The binder covers a surface of a bacterial YkgJ family cysteine cluster protein built from strands, loops and short helical stretches, where acidic side chains lie among hydrophobic ones. It is a 92-residue minibinder that meets this surface with its second and third helices. All structures here are predictions, and every outcome is computed from their interfaces rather than measured.

Target sequence: MFDPKDPIPQRPDRMPPGQILATCQRCRATCCTYMAIEIDAPTTLADFENIRWYCAHKQTWVFKDAGSWFVVFATPCEQLQADYTCGIYDTRPQVCREHKFGECDYFLRGEFDLELRSLEAVEAYLRQRFPSHYRKQTRRTARRRGRAPGGEGATGGA

Starting binder sequence: QQQRRNRRDRRPMTREERRIYFAIKRFLRISYRLIRYLRFLLREAAQEGDLSGDEQRELAAIRQIIRQLLDRRAPAYELLSYLRRNFYVPPQ

Predicted structure:
Amino acid sequence: MFDPKDPIPQRPDRMPPGQILATCQRCRATCCTYMAIEIDAPTTLADFENIRWYCAHKQTWVFKDAGSWFVVFATPCEQLQADYTCGIYDTRPQVCREHKFGECDYFLRGEFDLELRSLEAVEAYLRQRFPSHYRKQTRRTARRRGRAPGGEGATGGA
Amino acid sequence: QQQRRNRRDRRPMTREERRIYFAIKRFLRISYRLIRYLRFLLREAAQEGDLSGDEQRELAAIRQIIRQLLDRRAPAYELLSYLRRNFYVPPQ
Repeated sequence: MFDPKDPIPQRPDRMPPGQILATCQRCRATCCTYMAIEIDAPTTLADFENIRWYCAHKQTWVFKDAGSWFVVFATPCEQLQADYTCGIYDTRPQVCREHKFGECDYFLRGEFDLELRSLEAVEAYLRQRFPSHYRKQTRRTARRRGRAPGGEGATGGA
Repeated sequence: QQQRRNRRDRRPMTREERRIYFAIKRFLRISYRLIRYLRFLLREAAQEGDLSGDEQRELAAIRQIIRQLLDRRAPAYELLSYLRRNFYVPPQ
């Protein structure tokens, strides 16, 4: 993963091949360390069950930007070499061939509209998005567990 | 739960409905890439300091293009979601 504090390189359209390679090496070939796959936009609480499932896994998170939702799997490509080059560059998959230098994350940067990096983050987002439902669930959980240490008044009932 | 059961009542898409579905997906993918690039151009311009009147008009046009893309993406995504809920769509 590249350092987000690195200066954004200028004029990627004017870079010769050697400078392009050096830039990708400085980036540490971040684009070869994850897969981002577009998913259906969740609109109901039930739709978010899949988001909860994804974000319960290691190295897996979800982001939304410009209305599109993506799941990300942070897993390095096996073809990524120690010098940050692609071992199959000339025959790389189509998604990699469509990935243009200068239009990648190292250049475009910027925050996504929403990032959900853990199951805890998803649940916090759901409390804000569906407050009535989540408040009811919280009350039911507290009642079932009984009195929490530190003075919750509710008794856990069967 | 009820929503999961209703998904099993979906019919297959016709050939034309599939064509529309994938055309919407292509539009959403392409417009997203364009929005990211246009946002980058706005960030670059913000770093350059004082801007001429011509430059200010160009940036305003870029912002308007982004707004128009976002405005079109919202109903396109709602239609895509509707199609996924009401028709059987092969996994992709």

Each trial mutates the template, meaning the best design so far, and is compared with it. At the start, binder helix 2 runs past target D65, F70, F107 and L108, while helix 3 faces target D40, A41, A66 and S68.

Trial 1, R73→Q in helix 3, ranks about level with the template. Binder R73 rests against target A66 and hydrogen-bonds to its backbone and to S68, whereas glutamine keeps only the backbone bond. Elsewhere, binder R39 and R43 gain salt bridges to target E111, and Y32 loses its hydrogen bond to target D65. A neutral hydrogen-bond donor appears adequate at position 73. The template is unchanged.

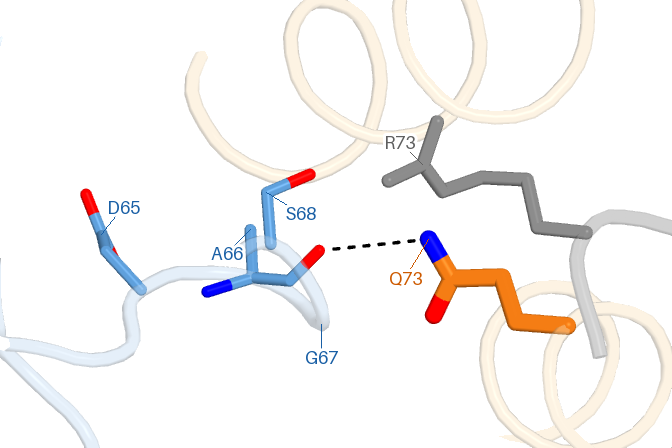
R73→Q beside target D65, A66, G67 and S68, with the old side chain in gray, the new one in orange and target residues in blue. Only one of the repeated predictions is pictured each time, with dashes for its possible hydrogen bonds; the text counts only contacts that most of the models share.

Trial 2 combines Q3→M/R39→Y and ranks far lower. Binder Q3, in helix 1, has no consistent contact with the target, but R39, in helix 2, forms a salt bridge with target D65. The variant cannot be placed reliably on the target. Losing that charge pair is the likelier cause, although neither mutation is tested alone. Both are dropped.

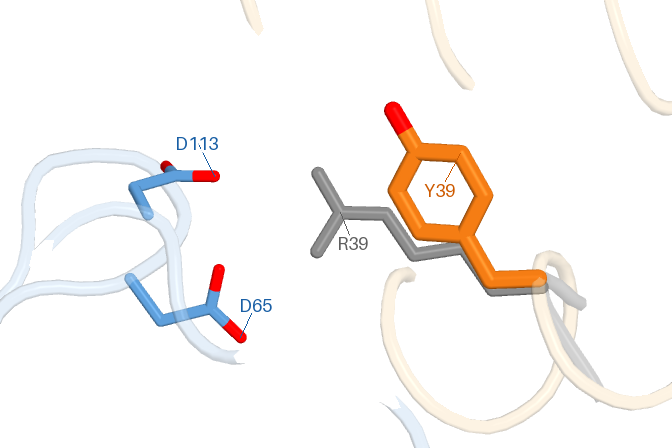
R39→Y, overlaid on the template's pose, near target D65 and D113.

In trial 3, R36→F/R43→Q in helix 2 makes the design much less likely to bind, by the model. In the template, R36 pairs with target D105 and lies against L108, and R43 hydrogen-bonds to the L108 backbone. No dependable binding mode emerges for the variant. Removing two positive charges beside an acidic surface may be responsible, as may the rigid phenyl ring, but the effects cannot be separated. Both arginines stay.

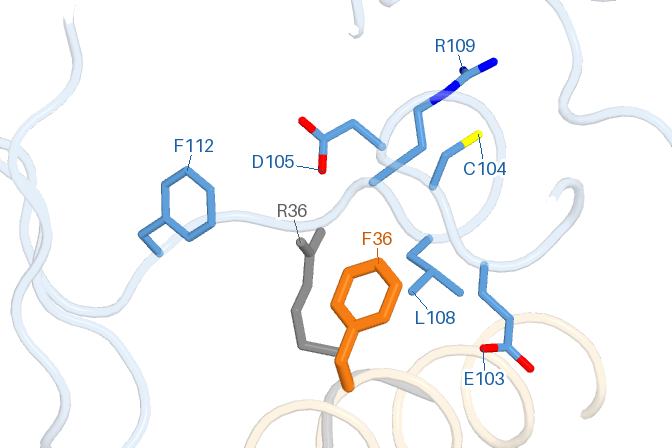
R36→F, overlaid on the template's pose, with target E103, D105, L108 and F112.

Trial 4, Y32→D/E44→Q, also in helix 2, ranks far below the template. Binder Y32 hydrogen-bonds to target D65 and sets its ring against D65, A66 and F70, while E44 only grazes target Q10. The variant's position on the target is uncertain. Aspartate gives up the ring and would bring a negative charge close to D65, which makes it the main suspect. The pair is discarded.

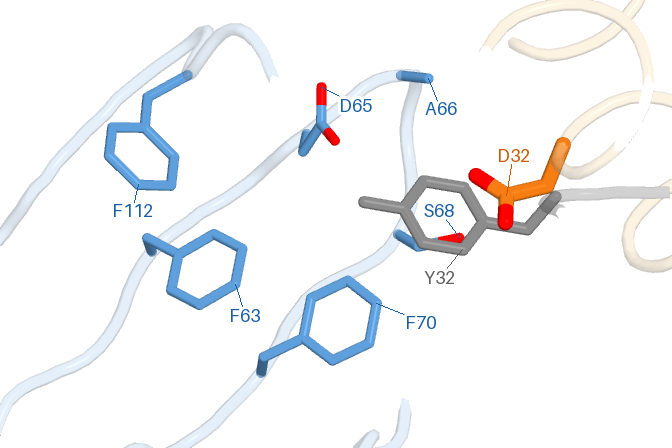
Y32→D among target F63, D65, A66 and F70.

With Y32→R in trial 5, the ranking is essentially unchanged. Arginine still lies against target D65 and F70, and replaces the hydrogen bond to D65 with a salt bridge. The binder shifts: R33 reaches target D105, and R36 meets the L108 backbone and G110, but R39 parts from D65 and F40 leaves F107 and L108. These gains and losses may cancel. Position 32 seems to accept a long side chain that complements D65, and the template keeps tyrosine.

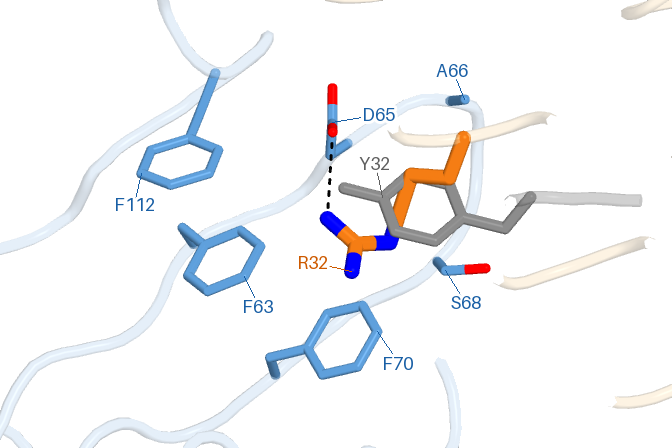
Y32→R with target D65, A66 and F70.

Trial 6, R84→D in helix 3, ranks lower. Binder R84 lies along target D40 and forms a salt bridge with it, and without it the model settles on no clear arrangement. Aspartate presumably turns this attraction into repulsion. R84 is retained.

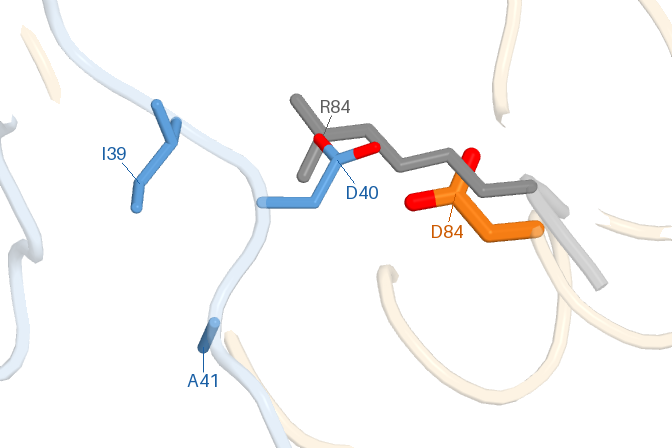
R84→D near target I39, D40 and A41.

Trial 7 introduces E44→Q/E48→R in helix 2, and the design ranks higher. Position 44 brushes target Q10 both before and after, and neither residue at 48 makes a persistent contact in this comparison, so direct contacts do not explain the gain. Removing two negative charges and adding a positive one may suit the acidic surface, though neither mutation can be credited individually. Both enter the template.

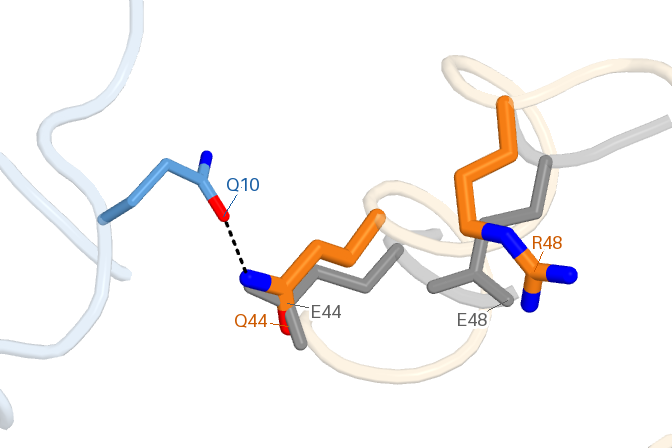
E44→Q/E48→R near target Q10.

Trial 8, Y37→R in helix 2, leaves the ranking about where it was. Tyrosine makes only glancing contact with target L108, whereas arginine reaches E103 and forms a salt bridge. Binder R39 also pairs with target E111, and R43 meets I8. The added charge pairs bring no clear benefit, perhaps because exposed salt bridges compete with water. The mutation is not carried forward.

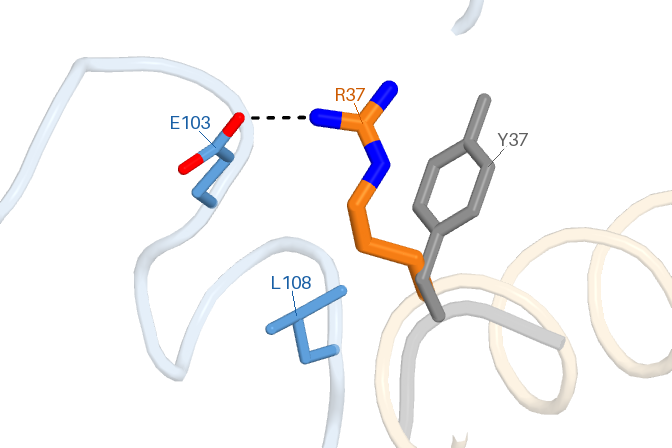
Y37→R beside target E103 and L108.

For trial 9, R73→Y/R84→E in helix 3, the model finds the design far less likely to bind. In the template, R73 hydrogen-bonds to target S68 and the A66 backbone, and R84 rests on D40. The variant has no trustworthy placement. Glutamate at 84 would face D40, echoing trial 6, and tyrosine may be too rigid to reproduce the bonding of R73. Either or both could be at fault, and the template stands.

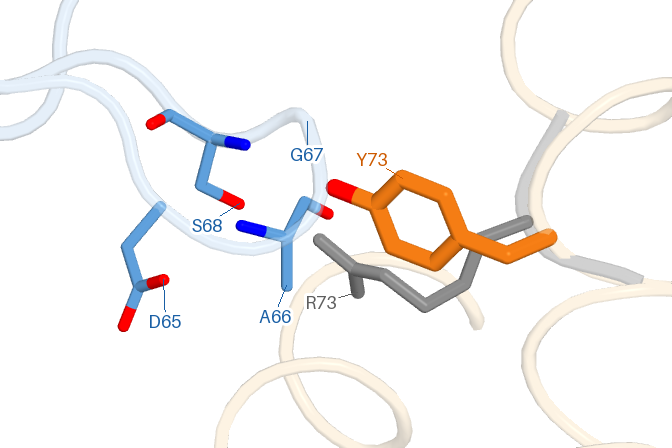
R73→Y, overlaid on the template's pose, beside target A66, G67 and S68.

Trial 10, F40→V in helix 2, ranks above the template. Phenylalanine touches target I8, F107 and L108, and the smaller valine keeps F107 and L108. Binder R43 now leans on L108, and Q44 hydrogen-bonds to the backbone of target P9. Against this, R36 loses its salt bridge to target D105, R43 loses a bond to the R109 backbone, and R33 comes near the like-charged target K100. A compact hydrophobic side chain may let the helix settle more favorably against this patch. V40 joins the template.

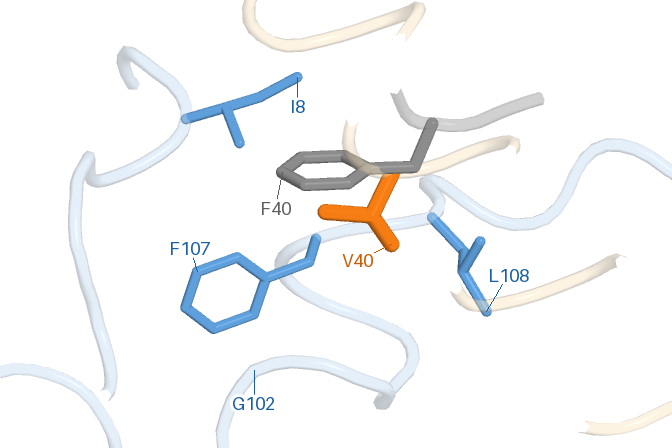
F40→V with target I8, F107 and L108.

In trial 11, R57→A in helix 3 makes no appreciable difference to the ranking. Neither residue has a lasting contact with the target, which suggests that this position and its charge matter little to the interface. The template keeps R57.

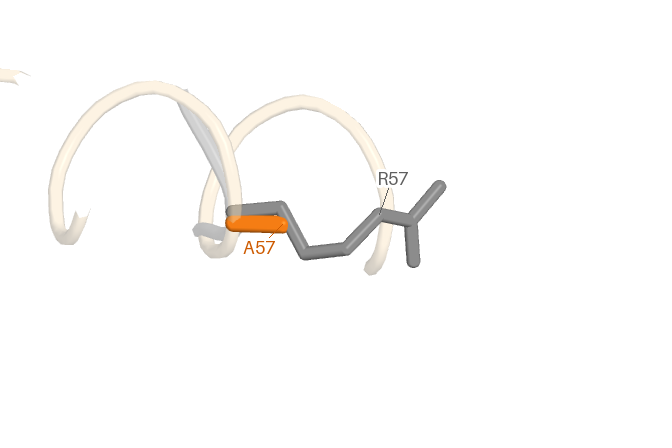
R57→A, with no target residue close enough to be drawn.

Trial 12, R73→L, ranks far lower. Binder R73 again hydrogen-bonds to target S68 and the A66 backbone, and the leucine variant finds no convincing position on the target. Leucine's side chain cannot make either bond. Since glutamine kept the backbone bond and was tolerated in an earlier template, hydrogen bonding seems to matter more here than charge. R73 remains.

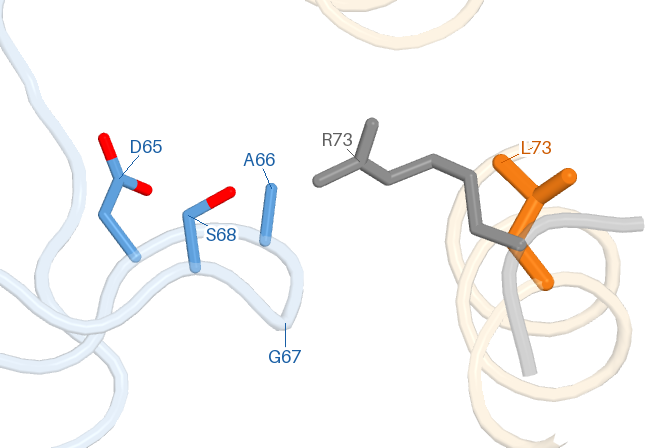
R73→L next to target A66, G67 and S68.

Trial 13 makes R36→M, and the two designs rank about equally. In this template R36 no longer pairs with target D105 and simply lies against L108, a contact that methionine preserves. A flexible nonpolar chain apparently does the job of arginine's aliphatic stem, so charge at 36 is dispensable in this setting. The mutation is not adopted.

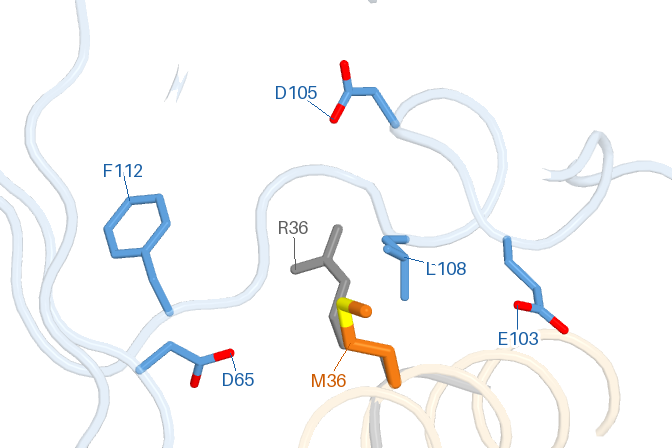
R36→M near target E103, D105 and L108.

After Y77→I in trial 14, the design is more likely to bind, by the model. Binder Y77, in helix 3, touches target A41 and G67 and hydrogen-bonds to S68 and the G67 and S68 backbone. Isoleucine keeps only the contact with G67, and binder R73 no longer rests against target A66. These losses do not explain the improvement, although a smaller nonpolar side chain might fit the loop more easily. I77 is carried forward.

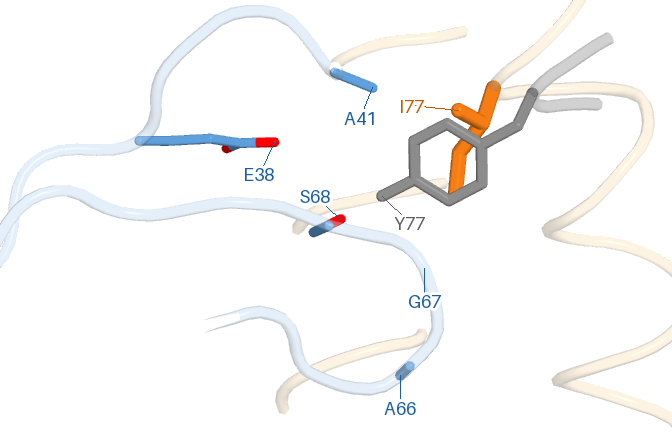
Y77→I with target A41, G67 and S68.

Trial 15, S81→T in helix 3, ranks much the same as the template. Both side chains only skim target A41, and the extra methyl group adds no evident contact. Serine is kept.

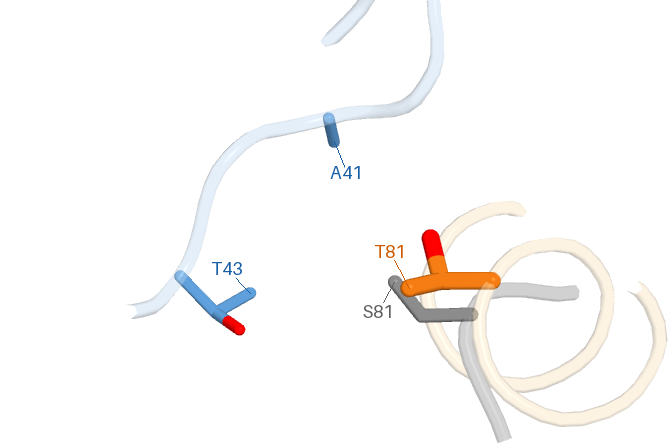
S81→T near target A41 and T43.

The best design overall is the one from trial 14, carrying F40→V/E44→Q/E48→R/Y77→I. It ranks far higher than the starting binder, and its interface is predicted with confidence.

Final binder sequence: QQQRRNRRDRRPMTREERRIYFAIKRFLRISYRLIRYLRVLLRQAAQRGDLSGDEQRELAAIRQIIRQLLDRRAPAIELLSYLRRNFYVPPQ

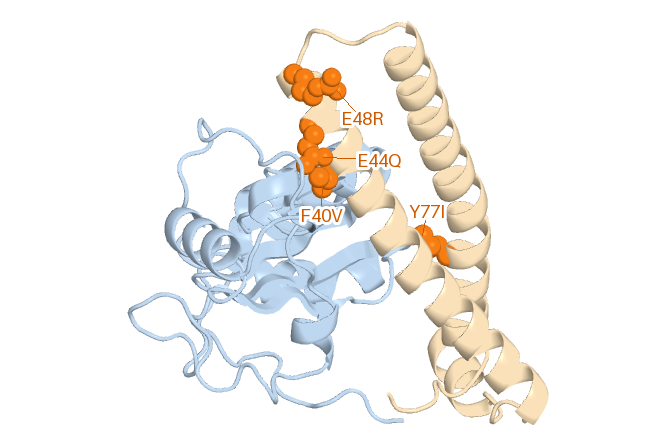
The final complex, with the target in pale blue, the binder in pale orange and side chains that differ from the start as orange spheres.

On helix 2, the predictions favor a large side chain at 32, tyrosine or arginine, that bonds to target D65 and covers F70, with R39 also pairing with D65. Target F107 and L108 suit a compact hydrophobic residue at 40, supported by a long flexible chain at 36 and by R43 at the L108 backbone. Glutamine at 44 and arginine at 48 are favored together over glutamates, and in the final model they join binder Q47 along target P7 to Q10.

On helix 3, the predictions favor a hydrogen-bond donor at 73 for the target A66 backbone, isoleucine over tyrosine at 77 against G67, and arginine at 84 opposite D40. Binder L70 rests on target A66, and R85 reaches target T43 and D47, though neither was varied. The choices to avoid are leucine at 73, an acidic residue at 84 and probably at 32, and, on the evidence of paired mutations only, giving up R39 or replacing R36 and R43 together. Extra contacts alone do not ensure a higher rank.